Substitutions in a minibinder against Cmr5

The starting design was a helical minibinder of 77 residues, with its first and third helices laid against a mostly helical face of the target, the bacterial CRISPR type III-B/RAMP module-associated protein Cmr5. All structures and binding outcomes described here came from computational prediction, and none was measured.

Target sequence: MKNLDYFAAKSGQKILAALESMDKKELEKLINDILLVLHGNGVYACILYLYAREKKKTETAEKLAKEMLGSVRESLGIDFEDLNEKMNNPEDVLRVVNEKICNNTGSLFLVKDLWERTLVYARYGAKAKVKN

Starting binder sequence: NEADEEALAAHNKKAKEAAIEFLKEALKEEDDDDAEEILELIKELQNVKDDDPEEIEKLMIKVLRLLIEIAEKEEKQ

A model of the two together, with the target as the first chain:
């Protein structure tokens, strides 16, 4: 049985680990900004924003996309074919998101829910680390 | 079916609106050549049908390429 809250919390921790070298106040702001776009404009816009915002340093966007798509694969069983290769190419990530997630309402709404929870958990973790 | 198509179109509309806003932000940093290209892409996004995911995908990739290209020009060091 798949538990979205479990996978979201796991993803949130993986994001914190992947971005551990980033200033925690900057990370909290990044997470808040992404969450705002996800909530207001949806899944596809969220991914576009991620790469557009981090265009100077694509490594951050790649790490976030990897954990967010990885959680979709683990929790919903969606096959992204060659996921690790796709993470290095933002255009491939946009295609995968459009073609595998945004092509039906079931996956679209479940992924939006999953990623909103993931980012909330990551934000709580970032806040906790700021307060020593 | 009809309800699903409407929900997907609504999502596509919100994605197009976000892309247009990202391009408008880039326009504020204007280079005359980039400004023309940005404005043309905004027009294409405004004209694409919300229920055409293949064309929307093509346009979103163009948006991504343009925003990265502009950033690379600014940070060429």
């Amino acid at each position: 049985m798949k538990n979205l809250d479990y996978f979201a919390a796991k993803s949130g921790q993986k994001i914190l680990a992947a971005l551990e070298s980033m200033d925690k106040k900057e990370l909290e702001k990044l997470i808040n900004d992404i969450l705002l776009v996800l909530h207001g404009n949806g899944v596809y816009a969220c991914i576009l924003y991620l790469y557009a915002r981090e265009k100077k340093k694509t490594e951050t966007a790649e790490k976030l996309a990897k954990e967010m798509l990885g959680s979709v694969r683990e929790s919903l069983g969606i096959d992204f074919e060659d996921l690790n290769e796709k993470m290095n190419n933002p255009e491939d990530v946009l295609r995968v998101v459009n073609e595998k997630i945004c092509n039906n309402t079931g996956s679209l709404f479940l992924v939006k829910d999953l990623w909103e929870r993931t980012l909330v958990y990551a934000r709580y973790g970032a806040k906790a680390k700021v307060k020593n | 079916n009809e309800a699903d198509e409407e929900a997907l179109a609504a999502h596509n509309k919100k994605a197009k609106e976000a892309a247009i806003e990202f391009l408008k932000e880039a326009l504020k940093e204007e280079d005359d050549d980039d400004a023309e290209e940005i404005l043309e892409l905004i027009k294409e996004l405004q004209n694409v049908k919300d229920d055409d995911p293949e064309e929307i995908e093509k346009l979103m990739i163009k948006v991504l390429r343009l925003l990265i290209e502009i950033a690379e020009k600014e940070e060429k060091q």

The binder's first helix ran from target Thr105 and Phe109 past Tyr44 and Asn41 to Leu48 and Tyr49. Its third helix reached from target Asn98, Arg95 and Glu91 across to Lys55 and Lys56. Each mutant was built on and compared with the reference, the best design up to that point. Substitutions always refer to the binder.

With p.Ala15Ser, predicted binding was improved. Like the alanine, this first-helix serine rested against target Tyr44. It added a hydroxyl with little extra bulk, but no new contact explained the gain. This mutant became the reference.

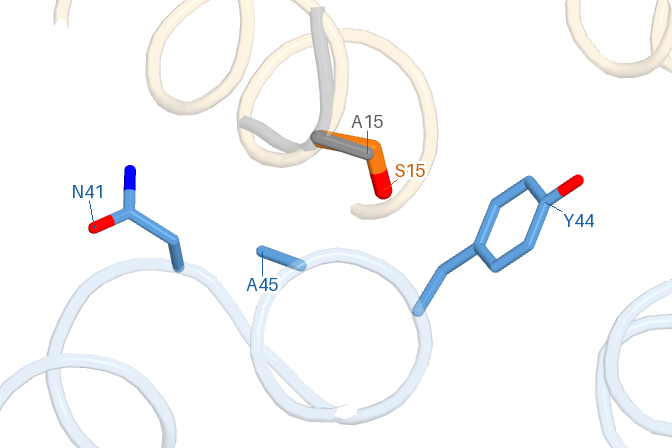
Binder p.Ala15Ser near target Asn41, Tyr44 and Ala45, with the old side chain gray, the new one orange and target residues blue. Only one of the repeated predictions is pictured each time, with dashes for its possible hydrogen bonds; the description keeps to bonds found in a majority of the models.

The p.Glu57Phe substitution left predicted binding unchanged. In the third helix, the glutamate had touched target Arg95 and hydrogen-bonded to Asn98, close to the like charge of Glu99. Phenylalanine gave up that bond but lay against target Tyr44, Leu94, Arg95 and Asn98, so losses and gains may have balanced. Glu57 stayed.

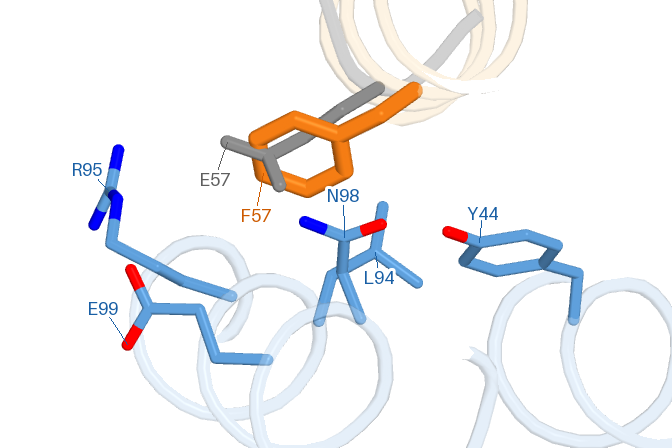
Binder p.Glu57Phe among target Tyr44, Leu94, Arg95, Asn98 and Glu99.

Predicted affinity decreased with p.Asp4Glu. The aspartate, early in the first helix, had hydrogen-bonded to target Thr105. The longer glutamate bonded to that residue's backbone, and binder Ala7 lost contact with target Phe109. The shorter acid, which was retained, probably seated this end of the helix better.

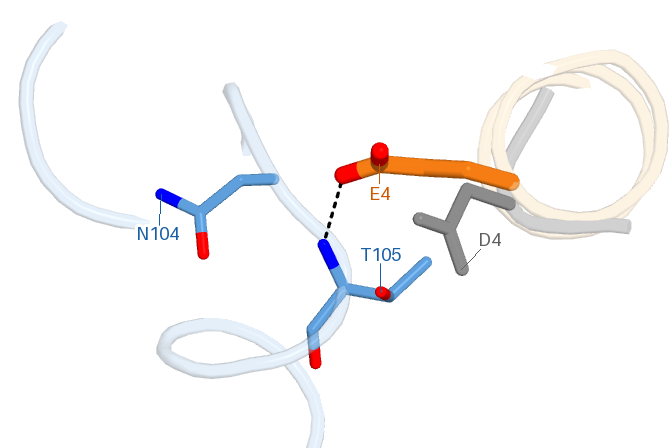
Binder p.Asp4Glu beside target Asn104 and Thr105.

The mutant combining p.Glu5Lys and p.Met60Tyr was expected to be a stronger binder. Position 5 had no lasting target contact in either form. In the third helix, Met60 had touched only target Tyr44, whereas the broad tyrosine ring also reached Ala45 and Leu48, although binder Ser15 lost Tyr44 and His11 lost a hydrogen bond to the target's Val43 backbone. Better coverage of this hydrophobic patch was plausible, but the pair alone could not assign credit. Both entered the reference.

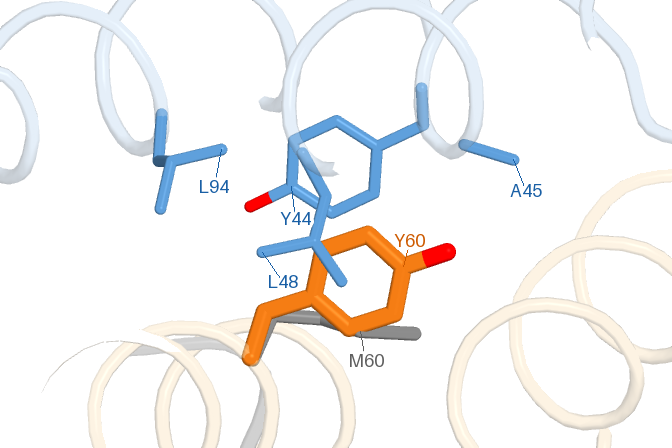
Binder p.Met60Tyr with target Tyr44, Ala45, Leu48 and Leu94.

Together, p.Leu64Phe and p.Leu67Arg were predicted to diminish binding greatly. Binder Leu64 had nestled against target Tyr51, Pro90 and Leu94, while Leu67 only grazed Ala52 and Lys55. The mutant could not be placed reliably on the target. A larger ring might have crowded the first site, or arginine might have been repelled by Lys55. Neither was kept.

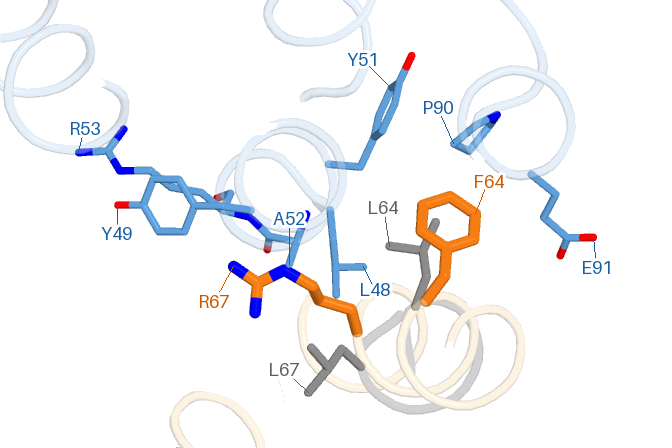
Binder p.Leu64Phe and p.Leu67Arg, overlaid on the earlier pose, near target Leu48, Tyr51, Ala52, Arg53 and Pro90.

The mutant carrying p.Glu17Ser and p.Ile56Val scored far below the reference in predicted binding. Binder Glu17 had only brushed target Asn41, and Ile56 had only brushed Tyr44. Such faint contacts did not explain why no dependable binding arrangement emerged. Serine and valine both favor helices less than the residues they replaced, so the binder's own structure may have suffered. The pair was dropped.

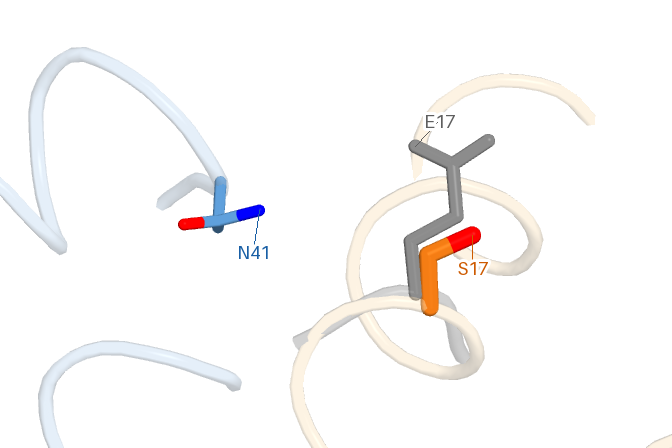
Binder p.Glu17Ser near target Asn41.

Pairing p.Leu8Val with p.Ala18Glu sharply reduced predicted binding. In the first helix, Leu8 had lain across target Asn103, Asn104 and Thr105, and Ala18 against Asn41. The mutant's position on the target was uncertain. Valine may have been too short, or glutamate too large and charged for a close approach, and the effects could not be separated. The reference stood.

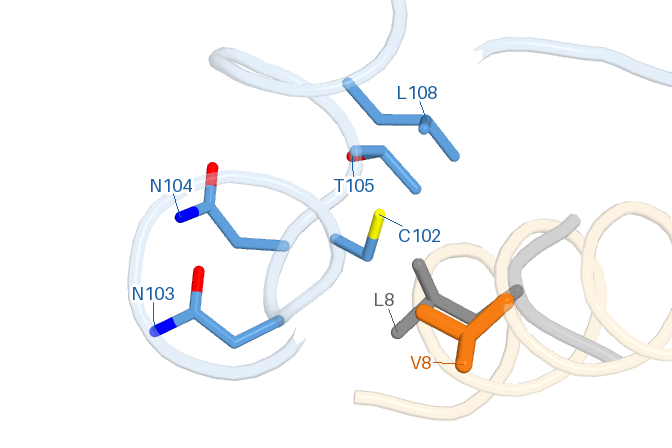
Binder p.Leu8Val, overlaid on the earlier pose, with target Cys102, Asn103, Asn104, Thr105 and Leu108.

Made in the reference containing Lys5 and Tyr60, p.Glu57Phe gave a large decrease in predicted affinity. The ring again traded the Asn98 hydrogen bond for contact with target Tyr44, Leu94, Arg95 and Asn98, but now the backbone of binder Pro53 lost its bond to Asn98 too. Two neighboring rings, Phe57 and Tyr60, may have competed for room around target Tyr44. A substitution tolerated in one background was thus rejected in another.

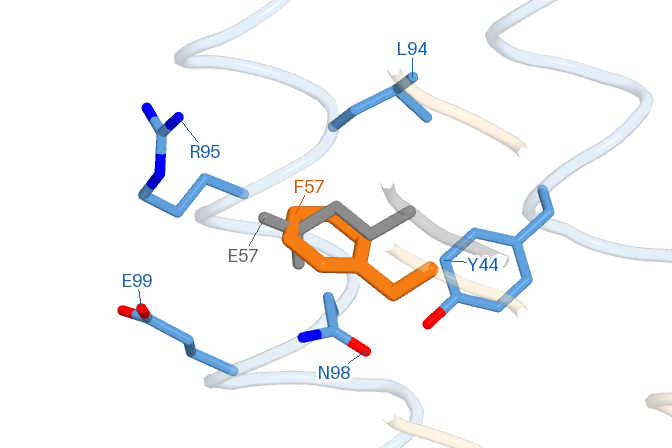
Binder p.Glu57Phe among target Tyr44, Leu94, Arg95, Asn98 and Glu99.

The p.Tyr60Leu mutant was expected to be a weaker binder. Leucine kept target Tyr44 but missed Ala45 and Leu48, much as methionine had. Binder His11 and Ser15 recovered their earlier contacts, apparently without compensating. This suggested that the ring's reach mattered beyond simple hydrophobicity, and Tyr60 remained.

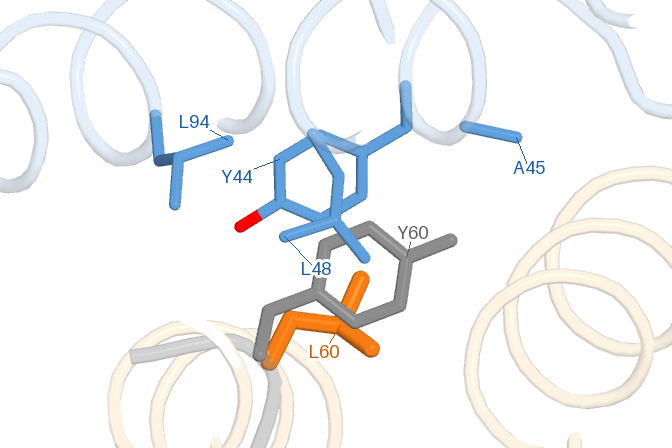
Binder p.Tyr60Leu with target Tyr44, Ala45, Leu48 and Leu94.

When p.Lys14Ser and p.Pro53Tyr were combined, predicted binding was greatly reduced. Ser14 preserved the lysine's contact and backbone hydrogen bond with target Asn41. Tyr53, at the start of the third helix, lost the proline's backbone bond to target Asn98 and scarcely reached that residue. Proline may have helped shape this end of the helix, though neither change was isolated. Both were discarded.

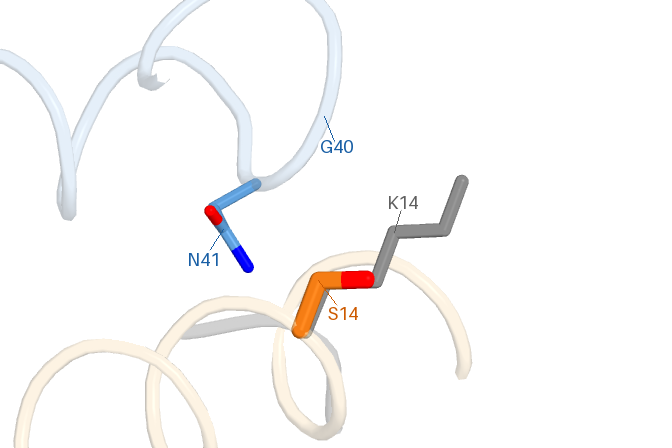
Binder p.Lys14Ser beside target Gly40 and Asn41.

For p.Glu75Ala, predicted affinity decreased steeply. This residue near the binder's C-terminus had touched target Lys56 in the starting design, but neither the reference's glutamate nor the alanine held a persistent contact. The contacts therefore offered no explanation, although longer-range attraction to the target's lysines was a possibility. Glu75 was retained.

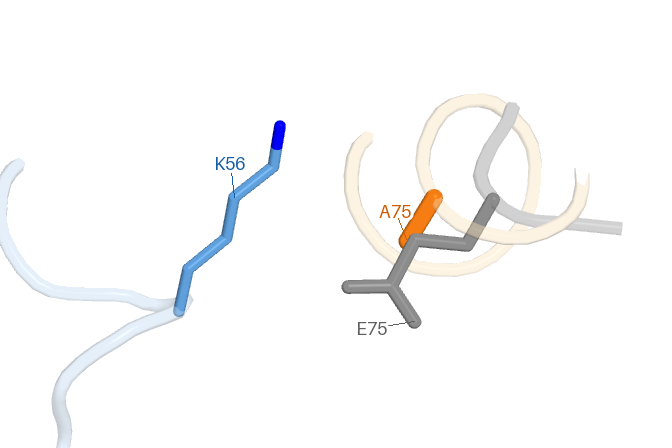
Binder p.Glu75Ala near target Lys56.

The p.Phe22Ile substitution was predicted to boost binding. The first-helix phenylalanine had touched target Val37, Leu48 and Tyr49, and isoleucine kept Leu48 and Tyr49. Meanwhile, binder Ala18 gained contact with target Ala45, and Glu57 with Glu99. The smaller hydrophobic side chain may have let the helices settle closer to the target. This mutant became the reference.

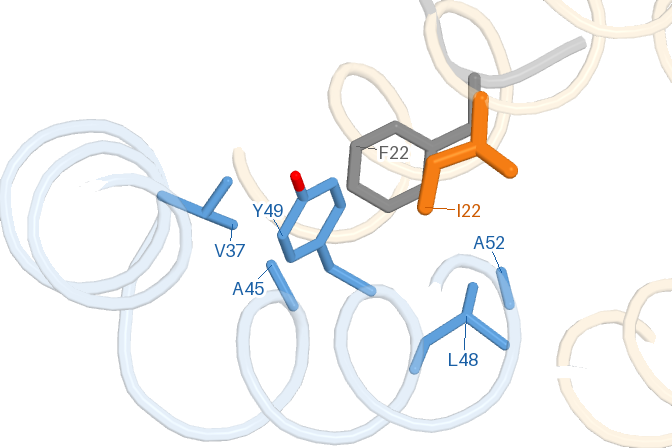
Binder p.Phe22Ile with target Val37, Ala45, Leu48, Tyr49 and Ala52.

Predicted binding was unchanged by the reversion p.Lys5Glu. Neither residue engaged the target consistently. Indifference to this charge reversal suggested that Tyr60 had supplied the gain when the two arrived together. The reference kept Lys5.

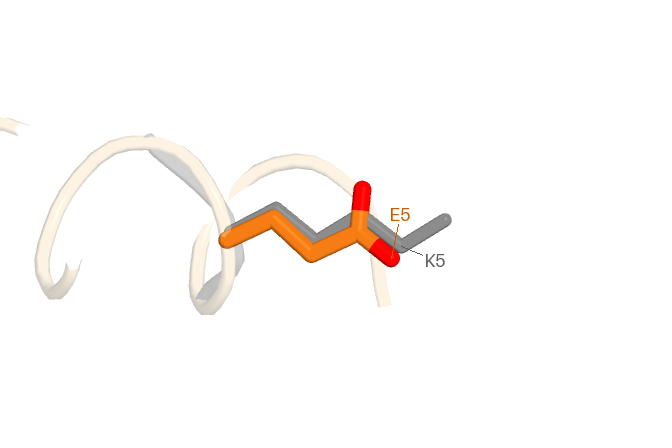
Binder p.Lys5Glu, with no target residue close enough to be drawn.

The p.Glu57Ala mutant scored below the reference in predicted binding. Glutamate had touched target Arg95, Asn98 and Glu99, whereas alanine touched only Tyr44. The hydrogen bonds to Asn98 from binder positions 57 and 53 both disappeared. Removing the acid near Glu99 apparently did not repay these losses, and Glu57 stayed.

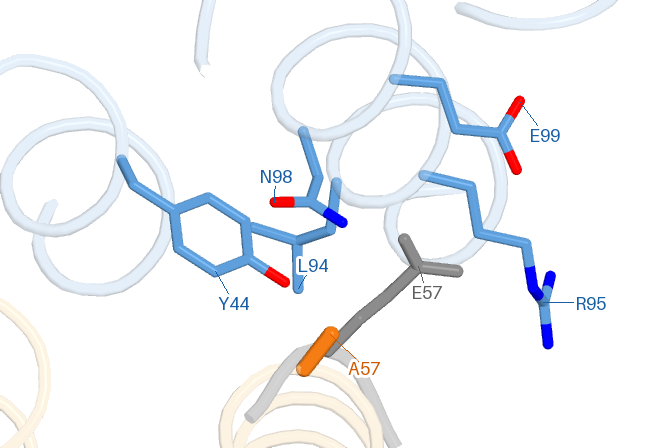
Binder p.Glu57Ala among target Tyr44, Leu94, Arg95, Asn98 and Glu99.

With p.Leu67Phe and p.Glu74Asp, predicted affinity stayed about level. Late in the third helix, Phe67 made fuller contact with target Ala52 and Lys55 than leucine had, and Asp74 preserved the glutamate's salt bridge to Lys56, while binder Ala71 lost Lys56. This edge seemed to accommodate the pair without rewarding it, and neither was adopted.

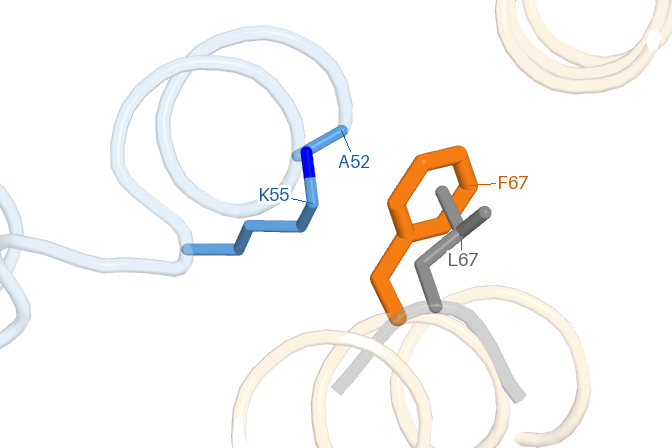
Binder p.Leu67Phe beside target Ala52 and Lys55.

The p.Glu74Leu substitution made little difference to predicted binding. Leucine lost the salt bridge to target Lys56 and found no stable partner. Exposed salt bridges often contribute little because water competes for both charges, which may have applied here. The reference was left as it was.

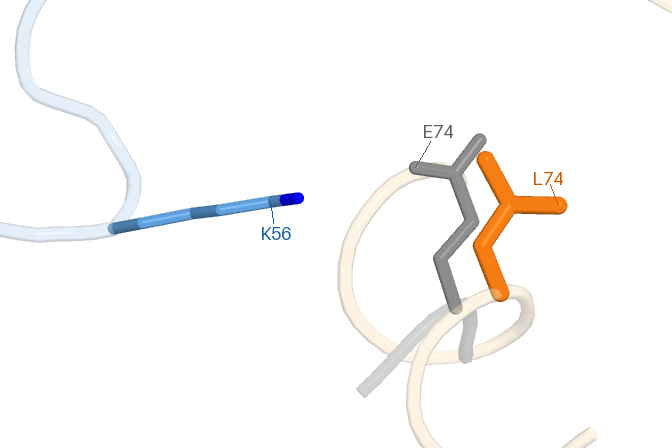
Binder p.Glu74Leu near target Lys56.

Introducing p.Glu57Arg was predicted to diminish binding. Arginine lay against target Tyr44 and Arg95, but the Asn98 bonds from binder positions 57 and 53 were lost. A positive charge might have suited target Glu99, yet no salt bridge formed, and Arg95 carried the same charge. The substitution was not kept.

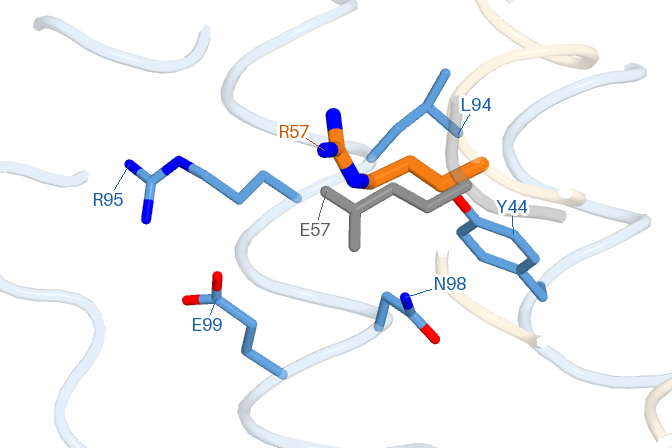
Binder p.Glu57Arg among target Tyr44, Leu94, Arg95, Asn98 and Glu99.

With p.Glu57Leu, predicted binding was reduced. Leucine touched target Leu94 and Arg95 but could not hydrogen-bond to Asn98, and binder Tyr60 lost Ala45 and Leu94. Every replacement at position 57 had forfeited that bond, and all fared worse once Tyr60 was present, suggesting that this arrangement relied on the glutamate. It was retained.

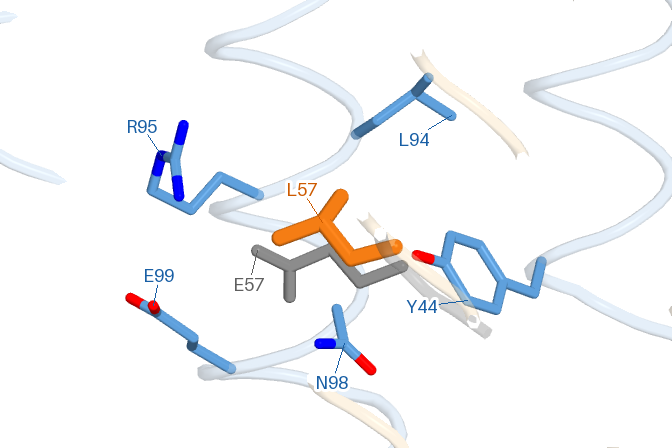
Binder p.Glu57Leu among target Tyr44, Leu94, Arg95, Asn98 and Glu99.

The best design overall carried p.Glu5Lys, p.Ala15Ser, p.Phe22Ile and p.Met60Tyr. It was expected to be a far stronger binder than the starting design, and its interface was modelled with confidence.

Final binder sequence: NEADKEALAAHNKKSKEAAIEILKEALKEEDDDDAEEILELIKELQNVKDDDPEEIEKLYIKVLRLLIEIAEKEEKQ

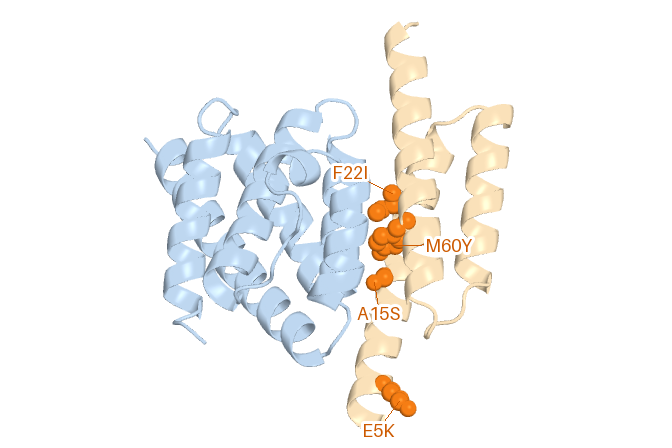
The final complex, with the target pale blue, the binder pale orange and side chains differing from the start as orange spheres.

The predictions favored a hydrophobic center, with an aromatic Tyr60 spanning target Tyr44, Ala45, Leu48 and Leu94, and a compact Ile22 against Leu48 and Tyr49. Around it, they favored a short acid at binder position 4 for target Thr105, glutamate at 57 for Asn98, and serine over alanine at 15, for unclear reasons. Binder Leu8, Lys14, Ala18, Pro53 and Leu64 also carried the interface, but were changed only in pairs, so keeping them was a precaution. Binder Ile61 and Arg65, which met target Glu91, went untested. Positions 5 and 74 tolerated change. The predictions argued against lengthening Asp4, shrinking Tyr60, replacing Glu57 with a hydrophobic or positive residue alongside Tyr60, and trimming Glu75 to alanine, even though it lacked a lasting contact.